Designing a helical binder for the nucleoid-associated protein KDA52_24725

The site on KDA52_24725, a nucleoid-associated protein from Planctomycetota, is mostly helical and rich in methionine. Methionine offers a pliable, nonpolar surface with little directional guidance, so a binder must both cover that surface and settle into a defined orientation on it. All structures and binding effects here are computational predictions, with no experimental measurement behind them.

Target sequence: MFKGLGNIAGIMKSAQQLQDRMGAMNDALAELRVEGTAGGGMVKIEATAQQKVTGCQIEEAIFAAGDREMIEELIVSAVNQALEKAKQAQAEQMSRMAGDLNLPGLGDMMQKFGMGGVPDDDDSSQTDEP

Starting binder: SPEVEEAIAEIEAEYLIAREILPIFYEFNINNSGPLDRARVRRRYEAALRRADRAFERLLREVRSQ

Predicted complex (target, then binder):
């Protein structure tokens, strides 16, 4: 526990920086807006990049027609499109953060404990052997 | 051996840091996922915890075999 603490202190500092970066990213994604549409724009859904739906706008003409089932279908379609765009915006921001990460000591420690590659656990095909 | 004990203490400290980081990733992924993705995000987190625990045990075994 003694003289190895200098190496550990550097890793702890890098971990704190990672935590700060993750927090700032979370705040940025909460404010980033995307839009899904359906019916040629007659239904528009606004969402955040955190996949929170924040608004729905329906053109008067389609609403006035009174076709409840059509409106419901267009809303579902627009919502799914908005959420898909939110996922794309998240991926772009995560890719940008991953490209900017320079956290001395932390990367080596993360690899040591099977944490290499920040969010790509899903694609751990490196163990696929013939 | 004092050298082995020092290596063990270092591995233990690194492991504790790893265990502090993993919940930060989990919370981030939960906040930035939809309701339908929560089970998958939880499964990935639990798998990451198991990988870290297994690595910890492996590293300790390697040091103790010296």
């Amino acid at each position: 526990m003694f003289k190895g603490l200098g190496n550990i202190a550097g890793i702890m500092k890098s971990a704190q920086q990672l935590q700060d970066r993750m927090g700032a990213m979370n705040d940025a994604l909460a404010e980033l807006r995307v839009e899904g549409t359906a019916g040629g724009g007659m239904v528009k859904i606004e969402a955040t990049a955190q996949q929170k739906v924040t608004g729905c706008q329906i053109e008067e003409a389609i609403f006035a027609a009174g076709d409840r089932e059509m409106i419901e279908e267009l809303i579902v379609s627009a919502v799914n499109q908005a959420l898909e765009k939110a996922k794309q915006a998240q991926a772009e921001q995560m890719s940008r953060m991953a490209g900017d990460l320079n956290l001395p000591g932390l990367g080596d420690m993360m690899q040591k404990f099977g944490m290499g590659g920040v969010p790509d656990d899903d694609d751990s095909s490196q163990t696929d052997e013939p | 051996s004092p050298e082995v004990e020092e290596a063990i203490a270092e591995i233990e400290a690194e492991y504790l840091i790893a265990r502090e980081i993993l919940p930060i990733f989990y919370e981030f992924n939960i906040n930035n996922s939809g309701p339908l993705d929560r089970a998958r995000v939880r499964r990935r987190y639990e798998a990451a915890l198991r990988r870290a625990d297994r690595a910890f045990e492996r590293l300790l075994r390697e040091v103790r075999s010296q």

The binder has 66 residues and forms two helices joined by a short loop. Each variant is made from, and compared with, the best design so far, called the incumbent. Mutations always refer to the binder.

1. For N31E with N32D, the prediction is that binding is sharply down. At the end of the first helix, binder N32 hydrogen-bonds to target N26 and Q50 and makes backbone hydrogen bonds with Q51 and Q90, while binder N31 only grazes the target. The variant has no reliable modelled pose. Aspartate lacks the hydrogen-bond donor of asparagine's amide, and adjacent acids may suit this neutral polar patch poorly.

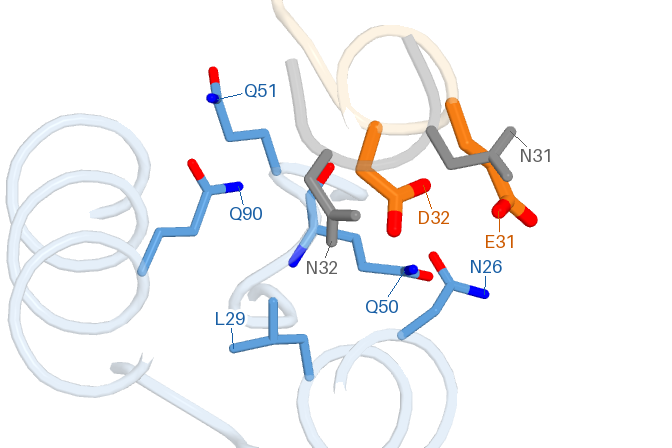
N31E and N32D overlaid on the earlier pose near target N26, Q50, Q51 and Q90, with old side chains gray, new ones orange and target residues blue. The close-ups each come from a single predicted structure, whose polar contacts are dashed; a bond that most other predictions lack is treated as absent in the text.

2. Once A9L and A55D are made, the binder is expected to grip far more loosely than the incumbent. Position 9 has no steady contact either way. Binder A55, in the second helix, rests against target F113; aspartate loses that contact and the pose shifts. A charge beside an aromatic face is the likelier culprit.

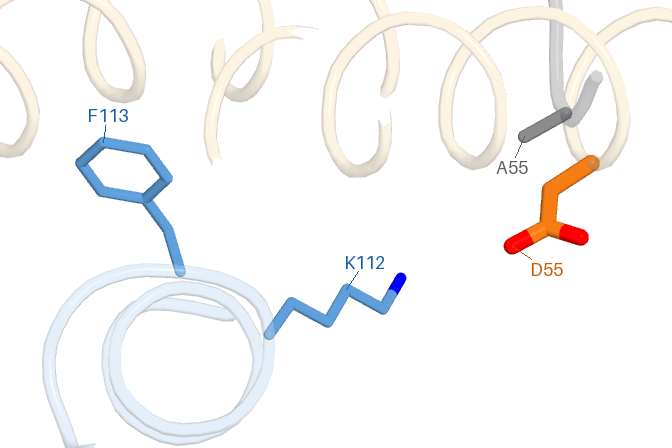
A55D with target K112 and F113.

3. It would seem that I21Y with I24Q leaves predicted affinity lower. In the first helix, binder I21 meets target A15, L106 and M115, whereas tyrosine keeps only A15. Glutamine at 24 retains target Q19 but loses M22. Both mutations give up nonpolar contact, which plausibly explains the decline.

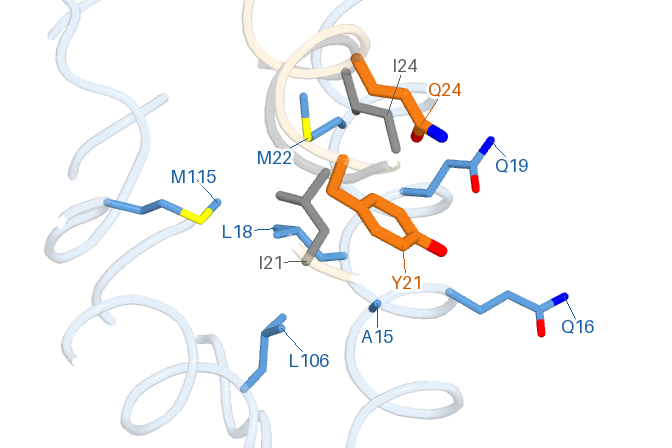
I21Y and I24Q with target A15, Q19, M22, L106 and M115.

4. The call for F25W with R51H is that predicted binding falls steeply. Binder F25 sits among target L18, M22, M110 and V118, but tryptophan, perhaps too large, contacts P119 instead. In the second helix, histidine loses the hydrogen bond from binder R51 to the backbone of target G114. Either change could contribute.

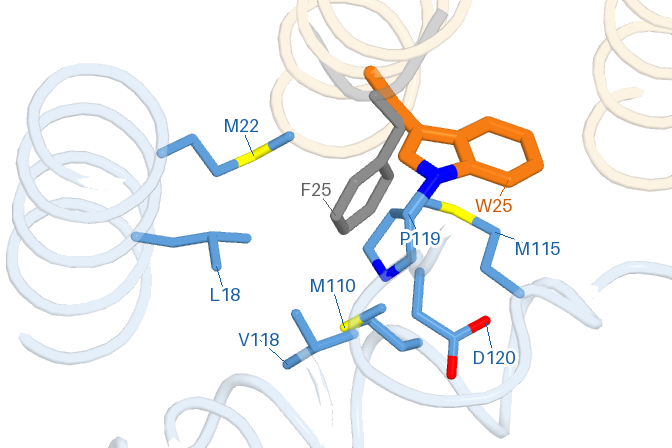
F25W with target L18, M22, M110, V118 and P119.

5. With G34A and R51E, the modelled grip is about as tight as the incumbent's, which stays in place. Binder loop position 34 still only brushes target Q51. Glutamate lies against target G114 without the arginine's hydrogen bond. That bond thus appears dispensable, which points toward tryptophan as the problem in variant 4.

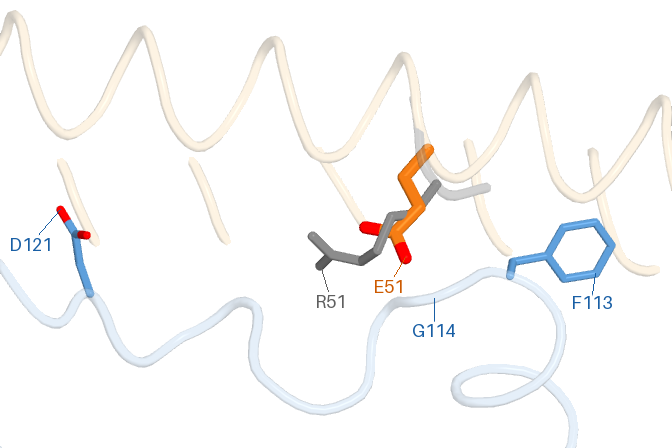
R51E with target F113 and G114.

6. A9Y with E14I appears to lower predicted affinity. Binder E14, in the first helix, lies against target I8, M109 and F113 and forms a salt bridge with K112. Isoleucine keeps the nonpolar partners and adds target L5 but loses K112, while the new tyrosine scarcely reaches target I8. Extra nonpolar contact may not repay the lost charge pair.

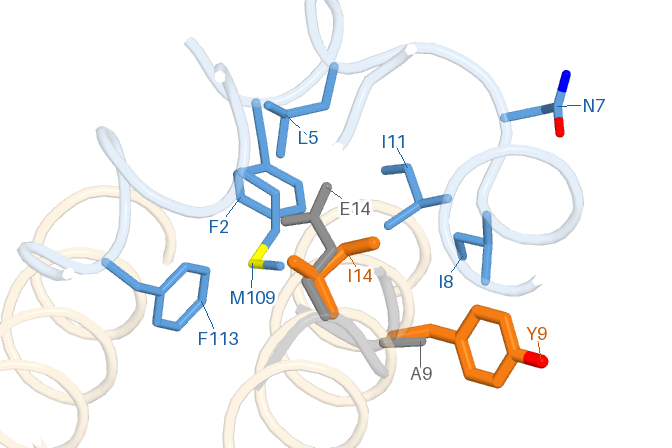
E14I and A9Y with target L5, I8, M109 and F113.

7. For I21V with N32F, computed binding is far down. The shorter valine keeps target M115 but loses A15 and L106. Phenylalanine lies against target N26, L29, Q50 and Q90 without asparagine's hydrogen bonds. Blame cannot be divided, though the result fits variant 1 in suggesting that this patch prefers an amide.

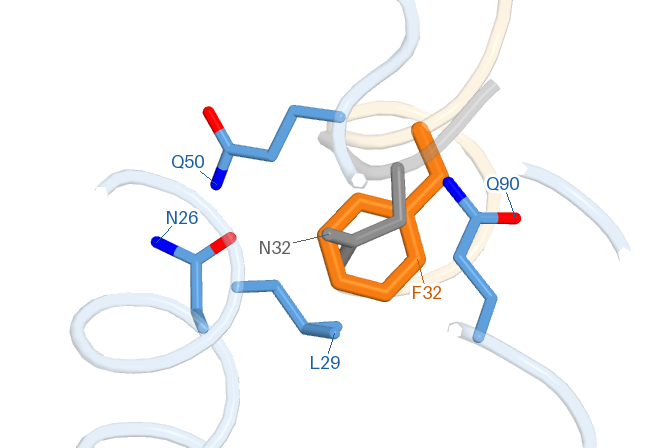
N32F with target N26, L29, Q50 and Q90.

8. Once L36G and F56K are made, the binder is predicted to grip more tightly, and this variant becomes the incumbent. Position 36, at the start of the second helix, has no steady target contact before or after. Binder F56 rests on target F113, which lysine hardly reaches. The contacts do not explain the gain.

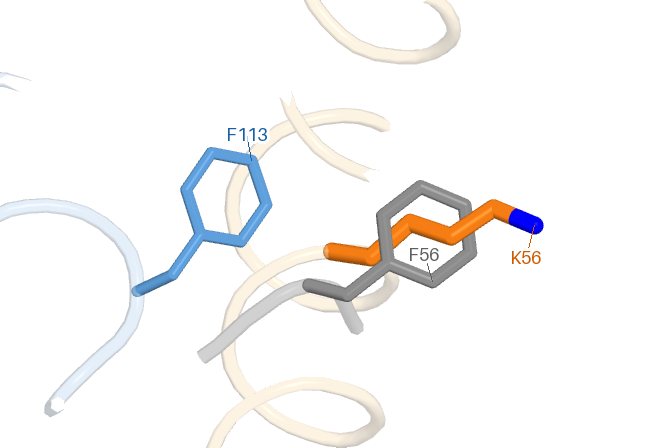
F56K with target F113.

9. It would seem that Y15R with E57V leaves predicted affinity much lower. Binder Y15, in the first helix, contacts target F113, but arginine finds no steady partner; position 57 has none either way. The pose shifts, and binder E14 leaves target I8 and M109. The tyrosine ring may help hold the helix in register.

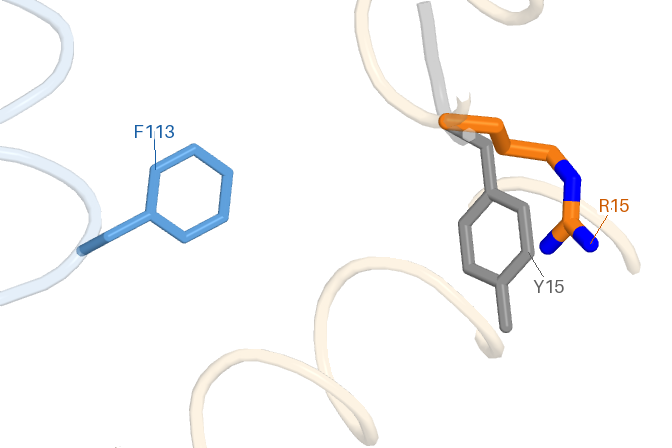
Y15R with target F113.

10. The call for F25Y with S33T is that predicted binding is flat, so neither is kept. Tyrosine preserves contact with target L18, M22 and M110, losing only the incumbent's contact with P119. Threonine in the binder's loop gives up a faint touch on target Q50 and Q51. The site seems to accept an added hydroxyl more readily than tryptophan's larger ring system.

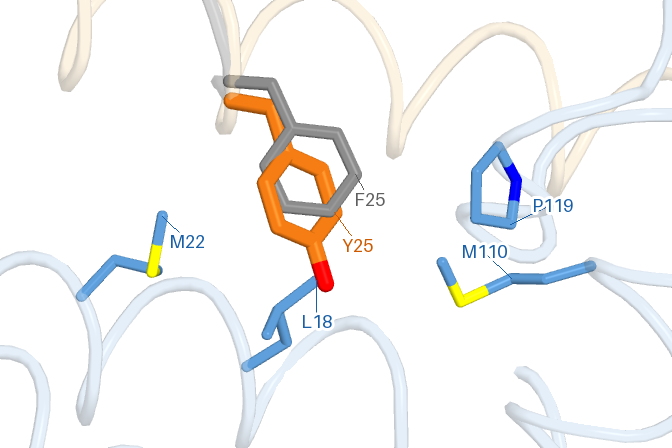
F25Y with target L18, M22, M110 and P119.

11. With A18E and R51M, the expected grip is far looser. Binder A18, midway along the first helix, nestles against target F113 and M115. Glutamate instead meets target M109 and forms a salt bridge with K112, in a shifted pose where binder E14 loses both. Methionine at 51 loses the bond to target G114, but variant 5 tolerated that, so a charge at the nonpolar position 18 is the stronger suspect.

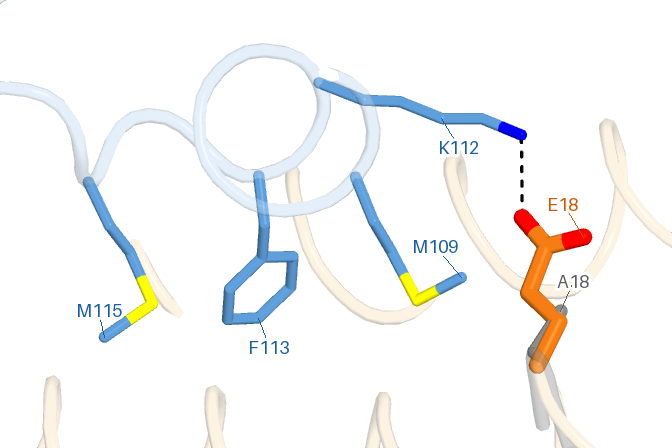
A18E with target M109, K112, F113 and M115.

12. E14D with F25Y appears to leave predicted affinity far lower. Aspartate retains the salt bridge to target K112 but no longer reaches I8. Tyrosine makes the same contacts as in variant 10, where it seemed harmless. Position 14 therefore probably needs glutamate's length as well as its charge.

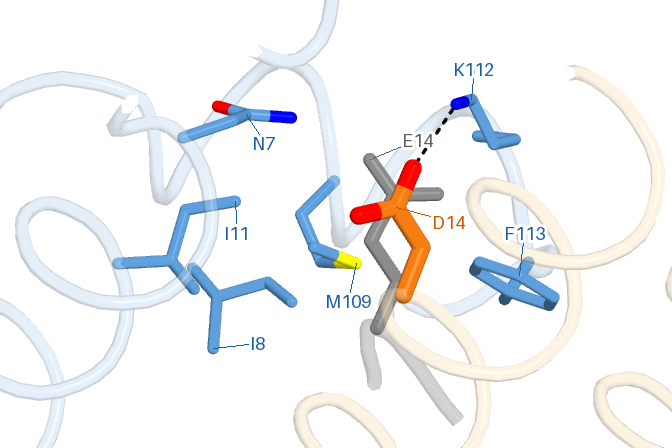
E14D with target I8, M109, K112 and F113.

13. For E20F with G34L, predicted binding is up, and both enter the incumbent. Binder E20, in the first helix, has no steady contact, whereas phenylalanine covers target M12, A15 and Q16. Leucine in the loop settles against target Q51, which glycine only grazed. Both plausibly bury more surface at the margins of the interface, though their shares are unknown.

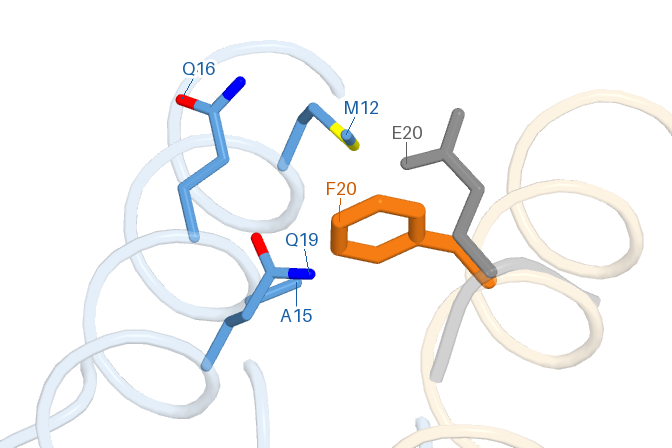
E20F with target M12, A15 and Q16.

14. Once L22V and L60K are made, the modelled grip is much looser than the incumbent's. Valine, like the first-helix leucine it replaces, contacts target M115, and position 60 has no steady contact either way. Yet the pose shifts, drawing binder E10, A13 and E14 off target I8. The contacts at the mutated positions do not account for this.

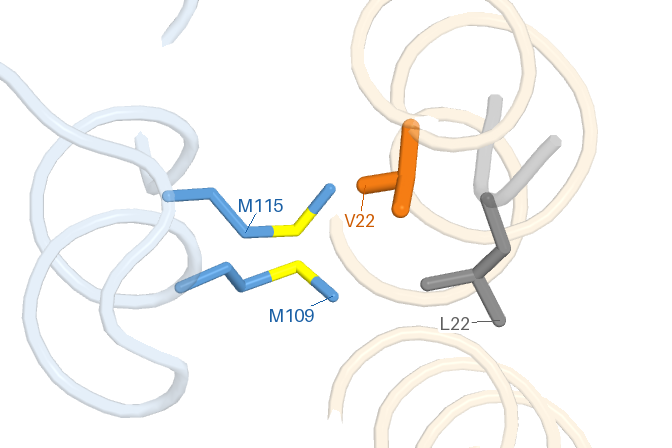
L22V with target M109 and M115.

15. It would seem that A18M with K56A leaves predicted affinity lower. Methionine adds target M109 and M110 to alanine's partners, but binder I21 and L22 both lose target M115. Position 56 remains in faint contact with target F113. The larger residue at 18 may displace its neighbours' contacts.

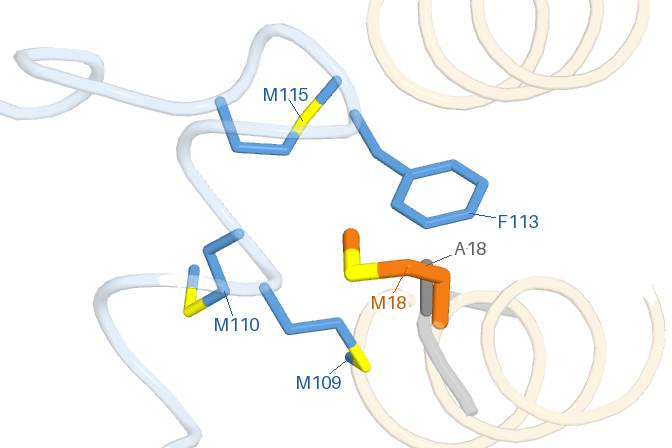
A18M with target M109, M110, F113 and M115.

16. The call for A18M with A52V is that predicted binding is down. Valine in the second helix meets target F113 and M115, where alanine only brushed F113. Binder I21 and L22 again lose target M115, and binder R51 loses its bond to G114. The repeated loss at M115 supports crowding by the methionine at 18.

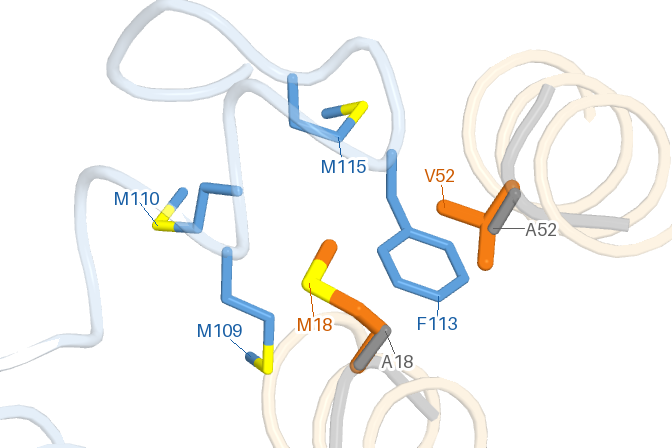
A18M and A52V with target M109, M110, F113 and M115.

17. With L22V and N31R, the binder is expected to grip far more loosely. Arginine loses the contact that binder N31 makes with target N26 in the incumbent. Valine meets target M109 and F113 as well as M115, but in a shifted pose that again pulls binder E10, A13 and E14 from target I8. The parallel with variant 14 implicates valine, which is shorter than leucine and less suited to a helix.

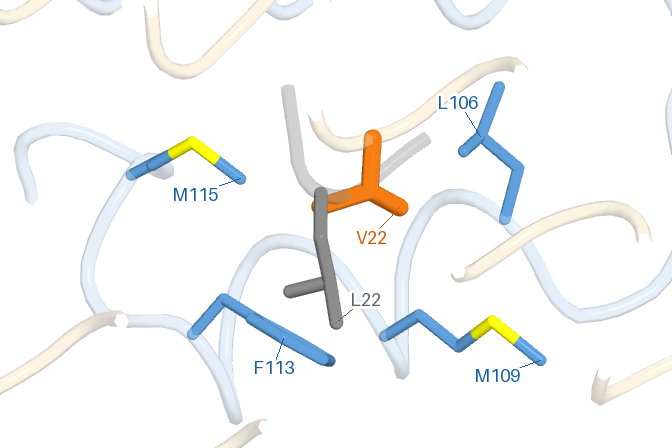
L22V with target M109, F113 and M115, the old binder overlaid on the new pose.

18. E3F with L59V appears to leave predicted affinity much lower. Position 3 has no steady contact as either residue. Binder L59, late in the second helix, reaches target K112 and F113; valine does not, and the pose shifts. Leucine's reach probably helps secure this end of the interface.

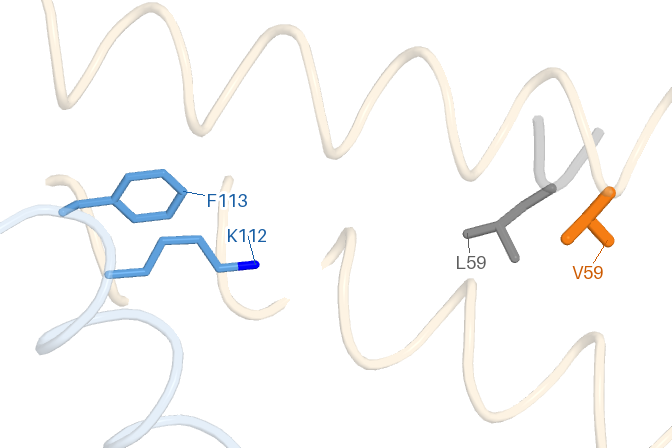
L59V with target K112 and F113.

The best design overall is variant 13, which carries E20F, G34L, L36G and F56K. It is predicted to bind better than the start, with a confidently modelled interface.

Final binder: SPEVEEAIAEIEAEYLIARFILPIFYEFNINNSLPGDRARVRRRYEAALRRADRAKERLLREVRSQ

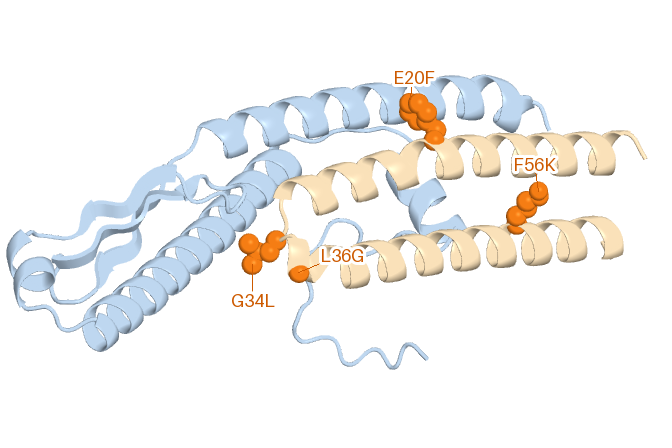
The final complex, with the target pale blue, the binder pale orange and side chains that differ from the start as orange spheres.

Because mutations came in pairs, preferences at single positions remain inferences. The predictions favor a nonpolar stripe along the binder's first helix, with I17, I21, L22, I24 and F25 or Y25 against the methionine-rich surface, and F28, never varied, against target M22, M25, L29 and M94. Around target F113 they favor small residues at binder 18 and 55, tyrosine at 15 and leucine at 59. The main polar anchors appear to be binder E14, pairing with target K112 while reaching I8, and binder N32, bonding to the amide-rich patch around target N26 and Q50. Added nonpolar bulk is favored at the margins, at binder 20 and 34 together, while neither arginine at 51 nor an aromatic at 56 seems necessary. The changes to avoid are charges at binder 15, 18 or 55, oversized residues at 18 or 25, shortened side chains at 14, 21, 22 or 59, and loss of the amide at 32.